# Substitutions in a nanobody against a DNA transformation protein

The target is a gammaproteobacterial member of the group "DNA transformation protein and related proteins", possibly a single domain of it.

Target sequence: MTASASQKDQDLLELRNLGMASVNILRAIGINTYQDLAQVGAVEAYRRIKARGIHVSKVMLYALQGALMDVHWNDLSPSLKAQLVAEAESPAVSAVEAQ

Starting nanobody, numbered sequentially: QVQLQESGGGLVQPGGSLRLSCAASGFTSSNKAMYWVRQAPEKGLEWVSTIRVDFGIAYYKDSVKGRFTVSRDNAKNTLYLQMNSLKPEDAAQYYCAKRKYSGSDDGPSSYENIYRGQGTQVTVSS

Predicted starting complex, target first:
């Protein structure tokens, strides 16, 4: 009877580039919807995933940004890919060289 | 049946403005991303901007950021692209688009398996 029941518009599984494994990782870091991902941003989400010790490649970073933009990760421009990597590897990560 | 129809193109001088319209019908209003792409002669499709119509969040190609604004009229299911400070390199056939399929099973590129209209031509005389 309730034909107006809400669709799961914000279901991460409906986003481009993100399969079940990616979605489970995002849920583990508290990202459950498109709005959550958009608020956190692709770079910060990627950094949180790596901070949890979960091994992901830069393809995950591109996949997250592409999911926000509805663009296949491989179709992101080279300049955007380079920008994402540079932001993800910013000096905020303290390493041995911090001396 | 999803239908998209672009309009509002024309001939303008460099620095001029145009507002493109995209009449959309036949898909749920609760989705999601729609986007503008363009195609210059002898070039492939190029992404211009995306809008999440459910949240009003927009993304833009770097070269158009600050000059182009995507918006929508909720009452008319119409997407707009306001293009200011037009340059010769913006000349192209412009399309609004929406993905045919959802999820990660989306084929080899962003420009296959999309709904789009016939497009509208933007020409910038220089």
């Amino acid at each position: 009877m309730t034909a107006s029941a809400s669709q799961k518009d914000q279901d991460l599984l409906e986003l481009r580039n993100l399969g079940m494994a990616s979605v489970n990782i995002l849920r583990a870091i508290g990202i459950n919807t498109y709005q959550d991902l958009a608020q956190v941003g692709a770079v910060e989400a990627y950094r949180r995933i790596k901070a949890r010790g979960i091994h992901v490649s830069k393809v995950m970073l591109y996949a997250l940004q592409g999911a926000l933009m509805d663009v296949h990760w491989n179709d992101l421009s080279p300049s955007l890919k380079a920008q994402l990597v540079a932001e993800a590897e910013s000096p905020a990560v303290s390493a041995v060289e911090a001396q | 049946q999803v239908q998209l129809q672009e309009s509002g193109g024309g001939l303008v001088q460099p620095g001029g403005s145009l507002r493109l319209s995209c009449a959309a019908s036949g898909f749920t209003s609760s989705n999601k991303a729609m986007y503008w792409v363009r195609q210059a002669p002898e070039k492939g499709l190029e992404w211009v901007s995306t809008i999440r119509v459910d949240f009003g969040i927009a993304y833009y190609k770097d070269s158009v950021k600050g000059r182009f604004t995507v918006s929508r009229d909720n009452a008319k299911n119409t997407l707009y692209l306001q293009m200011n400070s037009l340059k010769p390199e913006d000349a192209a056939q412009y399309y609004c688009a929406k993905r045919k399929y959802s999820g990660s099973d989306d084929g080899p590129s962003s420009y296959e398996n999309i709904y789009r209209g016939q497009g509208t031509q933007v020409t910038v005389s220089s």

All structures and binding changes described here are computational predictions, not experimental observations.

## Trial 1: N31D/D106S/S110D

The nanobody substitutions N31D/D106S/S110D are predicted to impair binding severely. In the starting binder, S110 in CDR3 rests against target V71 and hydrogen-bonds to target D75 and the H72 backbone, while binder N31 and D106 make little or no contact. The variant cannot be placed reliably on the target. An aspartate facing target D75 could be repelled, though the other substitutions may share the blame.

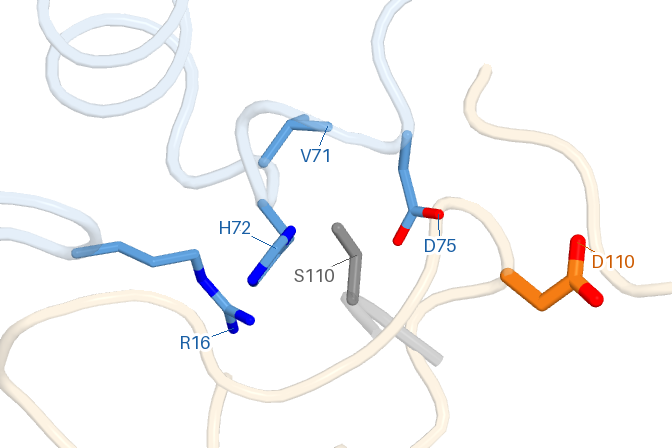
S110D overlaid on the earlier pose, with the old side chain gray, the new one orange, and target R16, V71, H72 and D75 blue. Dashes in these pictures mark polar contacts in a single prediction; the text counts only contacts that most of the models share.

## Trial 2: F55S/S102Y/S110N

F55S/S102Y/S110N scores far below the starting design. It removes the CDR2 ring that lies against target Y34 and Q35, and enlarges the CDR3 serines facing target E14 and D75. No dependable complex emerges, so lost nonpolar contact and crowding are only plausible explanations.

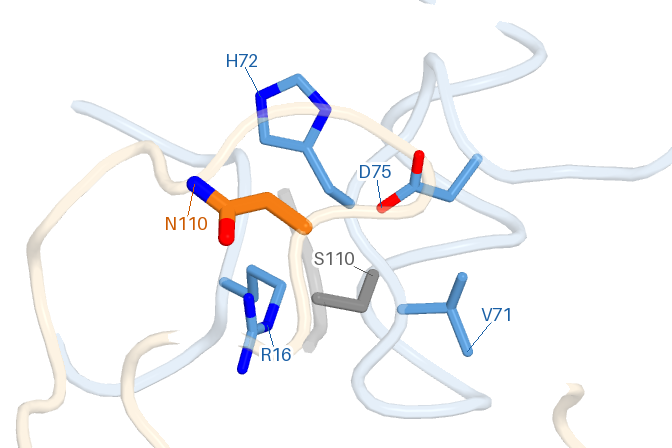
S110N overlaid on the earlier pose, beside target V71, H72 and D75.

## Trial 3: S30G/D106Y

The predicted effect of S30G/D106Y is negative. Binder S30 in CDR1 has no lasting partner, and D106 in CDR3 only grazes target H72. Such sparse contacts do not explain the result, and the variant's placement is uncertain.

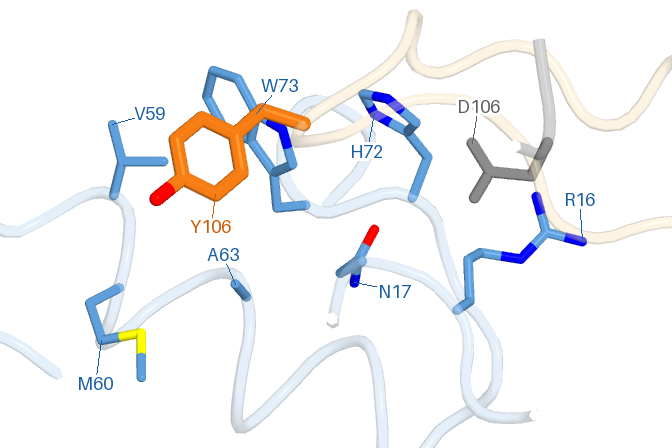
D106Y overlaid on the earlier pose, near target R16, N17, H72 and W73.

## Trial 4: F55Q/I57M/Y59L

With F55Q/I57M/Y59L, all in CDR2, the nanobody is predicted to bind much worse. Originally, binder F55 covers target Y34 and Q35, I57 brushes target Y34 and A38, and Y59 lies against target L68 and M69. The model settles on no clear pose for the variant. Giving up both aromatic rings may leave this largely nonpolar surface poorly covered.

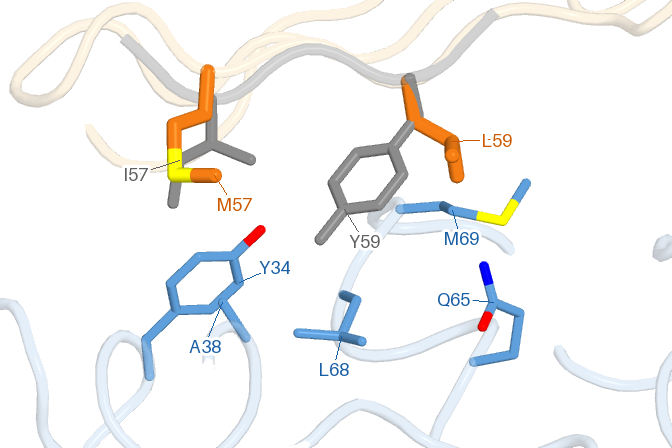
Y59L and I57M overlaid on the earlier pose, with target Y34, A38, L68 and M69.

## Trial 5: S30R/F55V/S104T

S30R/F55V/S104T is predicted to improve binding. Where binder S30 had no steady contact, the longer, positively charged arginine reaches target E14 and forms a salt bridge. Binder V55 keeps target Y34 but lets go of Q35, and nearby binder I57 now also leans on that tyrosine. In CDR3, T104 contacts target N17, whereas the serine touched L18.

The salt bridge is an appealing explanation, but its effect cannot be separated from the rest. All three substitutions carry forward into the running best.

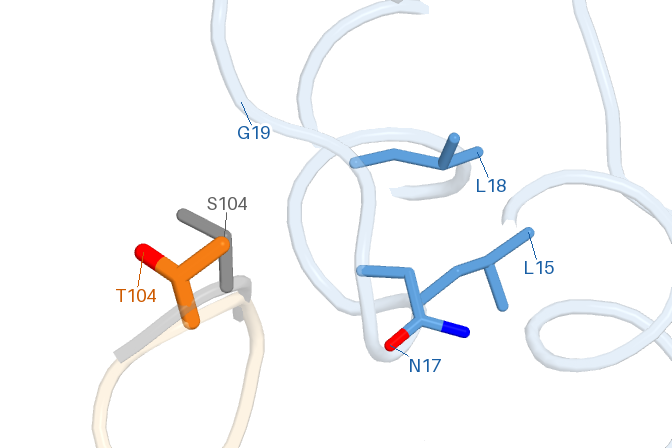
S104T beside target L15, N17, L18 and G19.

## Trial 6: R52Y/R99L/S109Y

R52Y/R99L/S109Y is computed to be strongly unfavorable. In the running best, R99 in CDR3 forms a salt bridge with target D70 and a hydrogen bond to the target E14 backbone. Binder R52 meets target Y34, and binder S109 skims target R16 and D75.

Leucine would remove the like-charge pairing between binder R99 and target R16, but it can make neither of the arginine's polar bonds. That may be a poor trade, though there is no trustworthy pose to check it against.

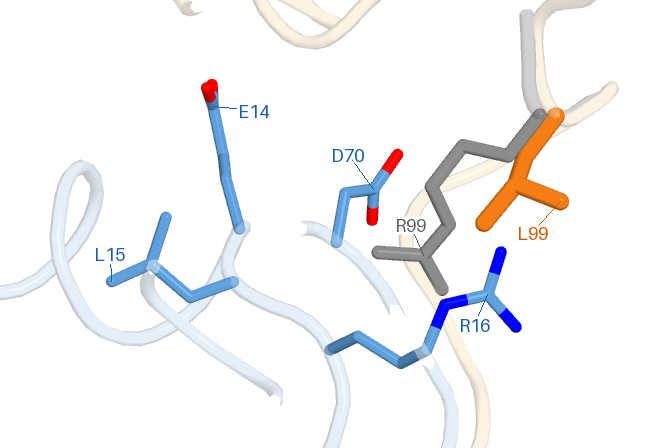
R99L overlaid on the earlier pose, among target E14, L15, R16 and D70.

## Trial 7: R52S/S110T

R52S/S110T scores far below the running best. Serine at binder position 52 is probably too short to reach target Y34 as arginine does. Threonine at 110 retains the hydroxyl used to bond with target H72 and D75, but adds a methyl group that may not fit. Either could be responsible, and the new contacts remain unresolved.

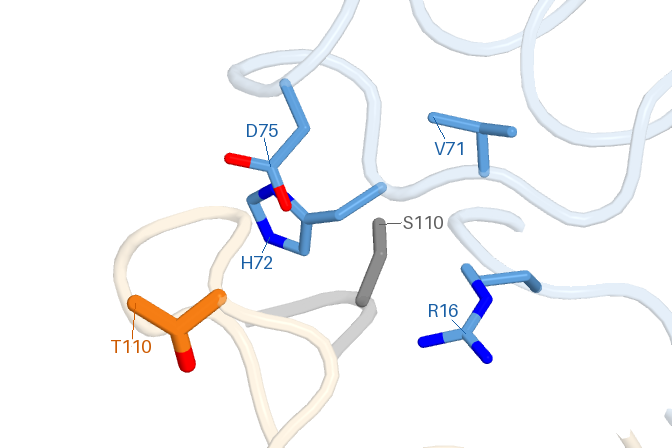
S110T overlaid on the earlier pose, next to target V71, H72 and D75.

## Trial 8: T50K/R99Y/S109N

The predicted effect of T50K/R99Y/S109N is large and negative. Binder T50 in CDR2 sits against target M69 and hydrogen-bonds to its backbone, a close fit that a long lysine is unlikely to reproduce. Tyrosine at binder position 99 cannot form the salt bridge to target D70, while binder S109 has little contact to lose. The variant finds no convincing position on the target.

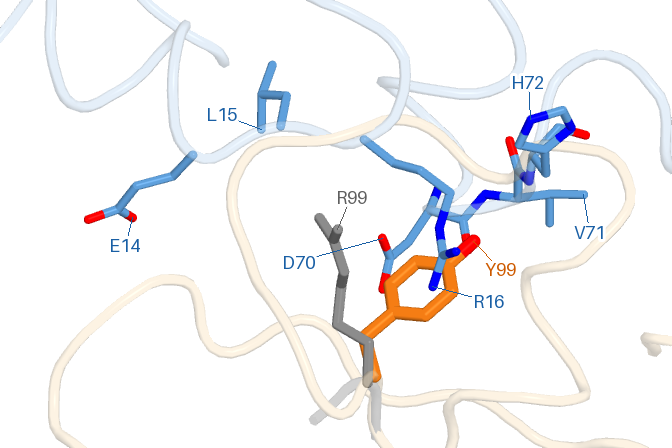
R99Y overlaid on the earlier pose, with target E14, R16 and D70.

## Trial 9: S102T/G103S

S102T/G103S is predicted to impair binding greatly. Both CDR3 residues engage target E14, S102 by resting against it and G103 through a backbone-to-backbone hydrogen bond. Glycine allows backbone angles that other residues resist, so even serine might bend the loop out of register. Without a reliable structure of the complex, this stays an inference.

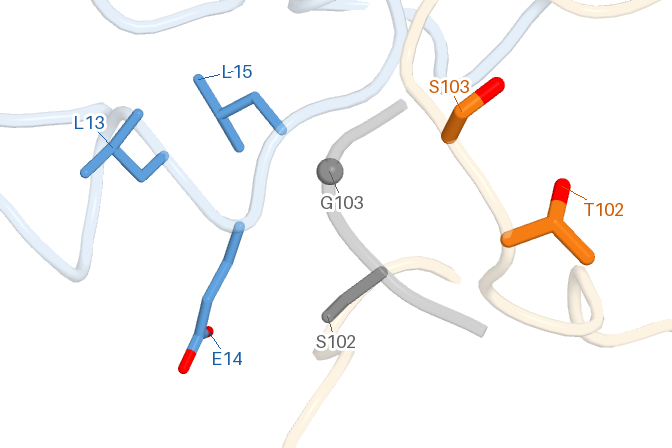
G103S and S102T overlaid on the earlier pose, along target L13, E14 and L15.

## Trial 10: Y59R/S110L

A nanobody carrying Y59R/S110L is predicted to bind far worse. Arginine puts a charge where the binder's tyrosine met the nonpolar target residues L68 and M69. Leucine removes the hydroxyl facing target H72 and D75. Both look like chemical mismatches, although the model cannot place the variant with confidence.

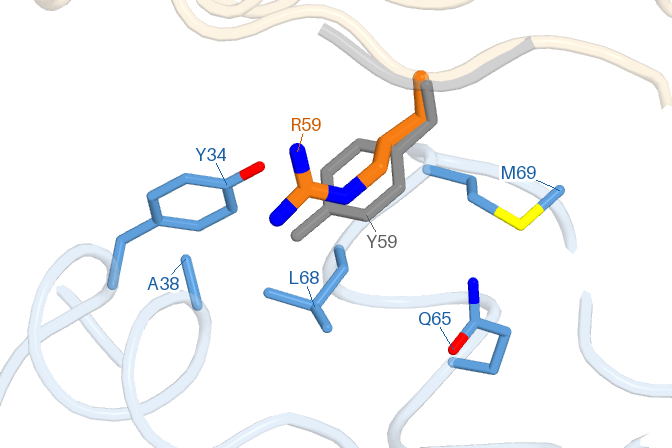
Y59R overlaid on the earlier pose, near target Q65, L68 and M69.

## Trial 11: R30Y/S110M

R30Y/S110M is computed to be unfavorable. Binder Y30 loses the arginine's salt bridge with target E14 and finds no steady replacement. Binder M110 still touches target V71 and keeps its own backbone bonded to target D75, but the serine's other hydrogen bonds, to target D75 and the H72 backbone, disappear. Lost polar contacts at either site could account for the decline.

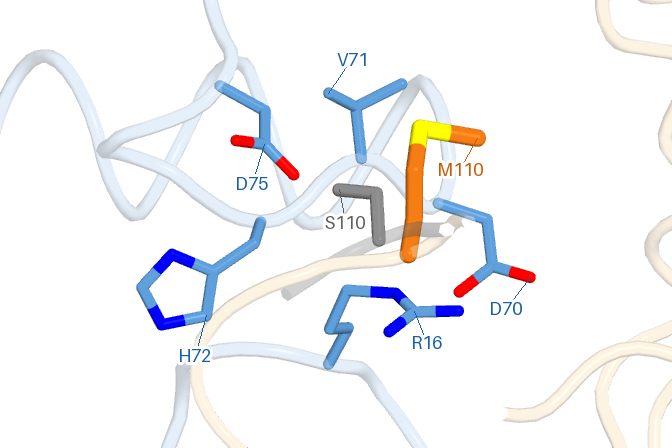
S110M with target R16, D70, V71, H72 and D75.

## Trial 12: D105N/Y111F

D105N/Y111F scores above the running best. Neither CDR3 position has a steady target contact before or after, so direct contacts do not explain the gain. Elsewhere, binder N31 gains a hydrogen bond to target D70, and binder Y35 gains bonds to target R16 and the D70 backbone. Binder S110 fits less snugly against target D75 but stays hydrogen-bonded to it.

Removing a charge and a hydroxyl may let the loops settle differently. Both substitutions join the running best.

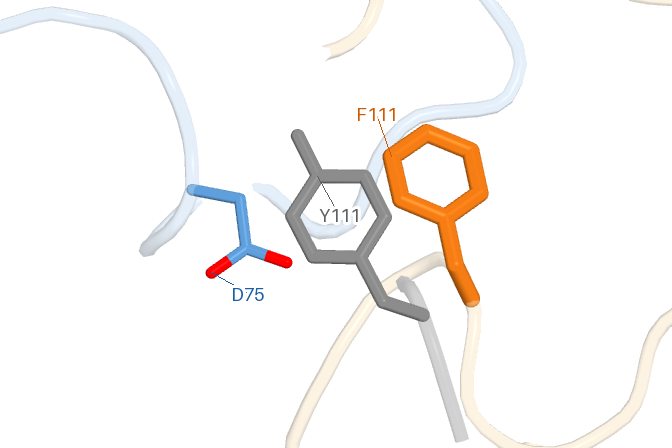
Y111F shown with target D75.

## Trial 13: S102H/G103L/D106H

The variant S102H/G103L/D106H is predicted to bind worse. In the updated running best, S102 and G103 both hydrogen-bond to target E14, and D106 forms a salt bridge with target R16. None of their replacements holds a steady contact.

Binder N31, K32 and T104 also lose contacts with target D70, D9 and N17, respectively. A new bond from the binder's G107 backbone to target H72 apparently does not compensate. The bulkier side chains may keep this stretch of CDR3 from lying close to the target.

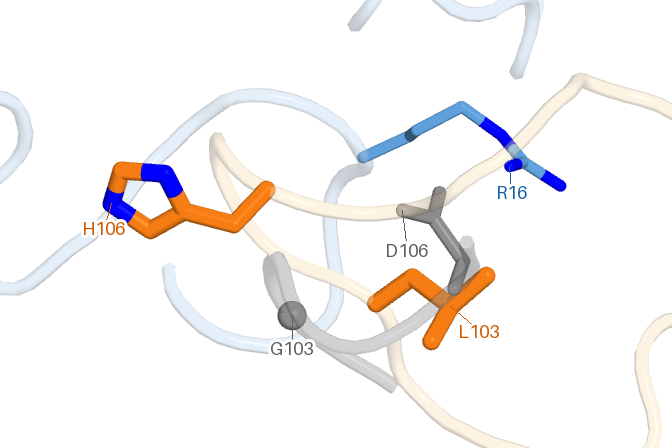
D106H and G103L near target R16, with the old binder overlaid on the new pose.

## Trial 14: Y35L/Y59M/D106Y

Y35L/Y59M/D106Y has a negative predicted effect. Binder L35 still touches target D70 but lacks the hydroxyl that bonded to it and to target R16. Binder M59 keeps target L68 and loses M69, and binder Y106 gives up the salt bridge to target R16.

The nanobody also shifts, gaining contacts with target Q35 and Q83 while shedding others with D9, E14 and D70. Thinning the polar network around target R16 and D70 is a likely part of the cost.

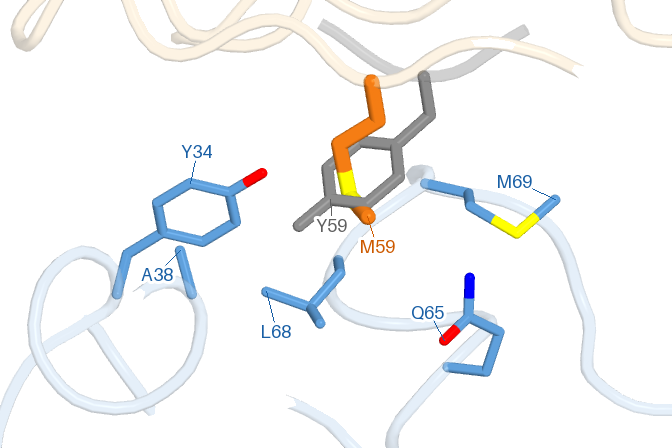
Y59M among target Y34, A38, Q65, L68 and M69.

## Trial 15: R30S/P108Y

R30S/P108Y scores below the running best. Binder R30 lies against target K8 and pairs with target E14, whereas serine hardly reaches that glutamate. Binder position 108 only grazes target H72, as proline or as tyrosine. Binder K32 also loses target D9, and binder S102 loses target E14, which suggests a looser hold on the target's N-terminal helix.

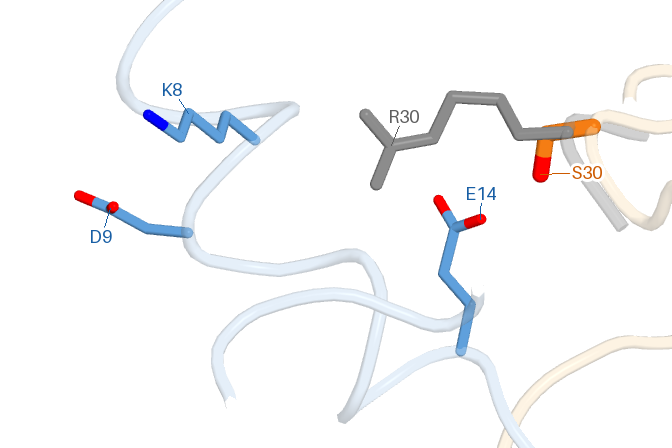
R30S beside target K8, D9 and E14.

## Trial 16: R30Y/R52Y/S110N

R30Y/R52Y/S110N is computed to be highly unfavorable. It removes the binder arginines that contact target K8, E14 and Y34, along with the serine that now hydrogen-bonds to target R16, H72 and D75. No reliable pose results. Less positive charge near the target's acidic N-terminal helix and crowding at binder position 110 could both contribute.

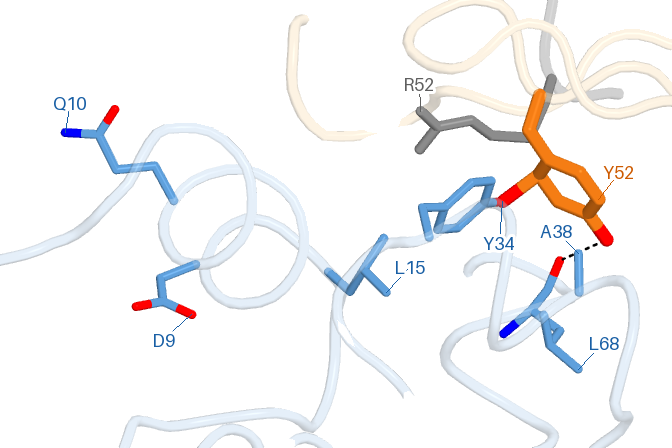
R52Y with target D9, Q10, L15 and Y34.

## Trial 17: R52Y/D106W/S110R

R52Y/D106W/S110R is predicted to impair binding sharply. Besides replacing the arginine against target Y34, it removes the binder aspartate that pairs with target R16 and puts a large, positive side chain in the serine's place near that same target residue. Repulsion and crowding are reasonable guesses, since the variant's position is left undetermined.

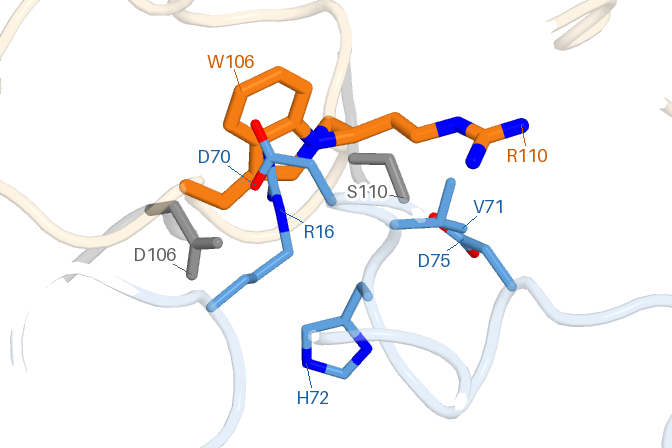
S110R and D106W overlaid on the earlier pose, around target R16, D70, H72 and D75.

## Trial 18: A33S/V55L/P108G

With A33S/V55L/P108G, the nanobody is predicted to bind better. Binder L55 reaches both Y34 and Q35 on the target, where valine reached only Y34. Binder S33 rests on target D70 as alanine did, and binder G108, like the proline, only brushes target H72.

The gain comes even though binder R30 loses its salt bridge to target E14 and binder I57 draws away from target Y34. Leucine's reach or a more flexible CDR3 may help, but neither is tested alone. All three substitutions are kept.

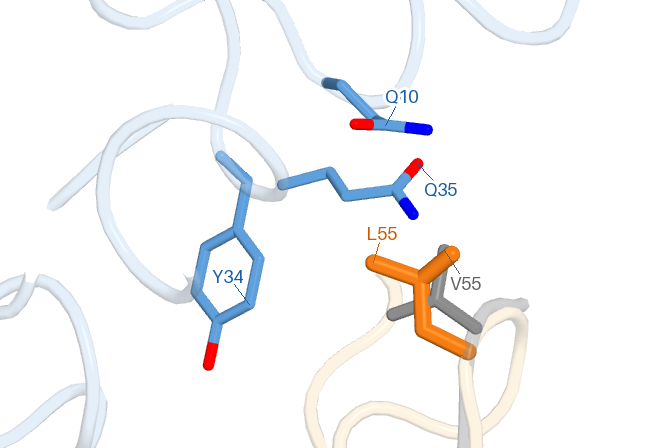
V55L beside target Q10, Y34 and Q35.

## The final design

The design from trial 18 is the best overall. It is predicted to bind far better than the starting nanobody, and its interface is modelled with confidence. Relative to the start, it carries S30R/A33S/F55L/S104T/D105N/P108G/Y111F.

Final sequence: QVQLQESGGGLVQPGGSLRLSCAASGFTSRNKSMYWVRQAPEKGLEWVSTIRVDLGIAYYKDSVKGRFTVSRDNAKNTLYLQMNSLKPEDAAQYYCAKRKYSGTNDGGSSFENIYRGQGTQVTVSS

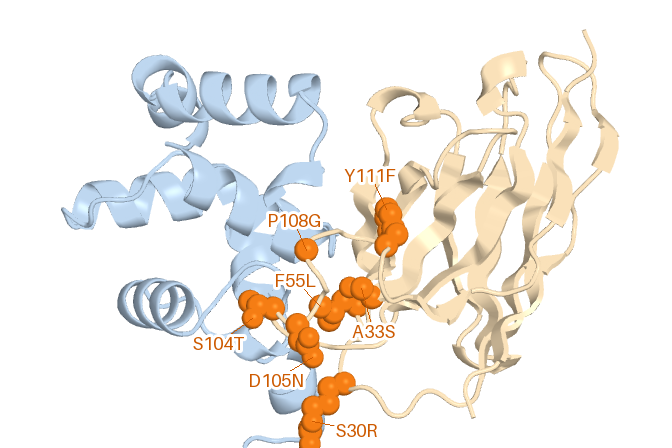
The final complex, with the target pale blue, the binder pale orange and the side chains that differ from the start as orange spheres.

## What this target wants from a binder

The predictions favor a polar network around target R16 and D70. Binder R99 and D106 supply the complementary charges, while binder N31 and Y35 add hydrogen bonds. Because every trial combines substitutions, these and the other preferences at single positions are inferences.

In CDR3, the predictions favor small residues where the loop runs close to the target: S102 and G103 against target E14, and S110 against target R16, V71, H72 and D75. Every variant that replaces binder S110 scores lower, even one using threonine.

In CDR2, they favor an aromatic Y59 over target L68 and M69, and a short, hydrogen-bonding T50 at target M69, backed by framework W47 on target M69 and V71. Binder position 55 appears to suit a nonpolar side chain against target Y34, with leucine in the best design. Binder R52 and, from CDR1, K32 offer long, positive side chains near target D9. Binder R30 is retained too, but its salt bridge seems dispensable.

The predictions argue against adding bulk at binder positions 102, 103 and 110, removing the charges at 52, 99 and 106, or putting polar residues at 55 and nonaromatic ones at 59. The favored designs leave that core intact and make modest changes around it.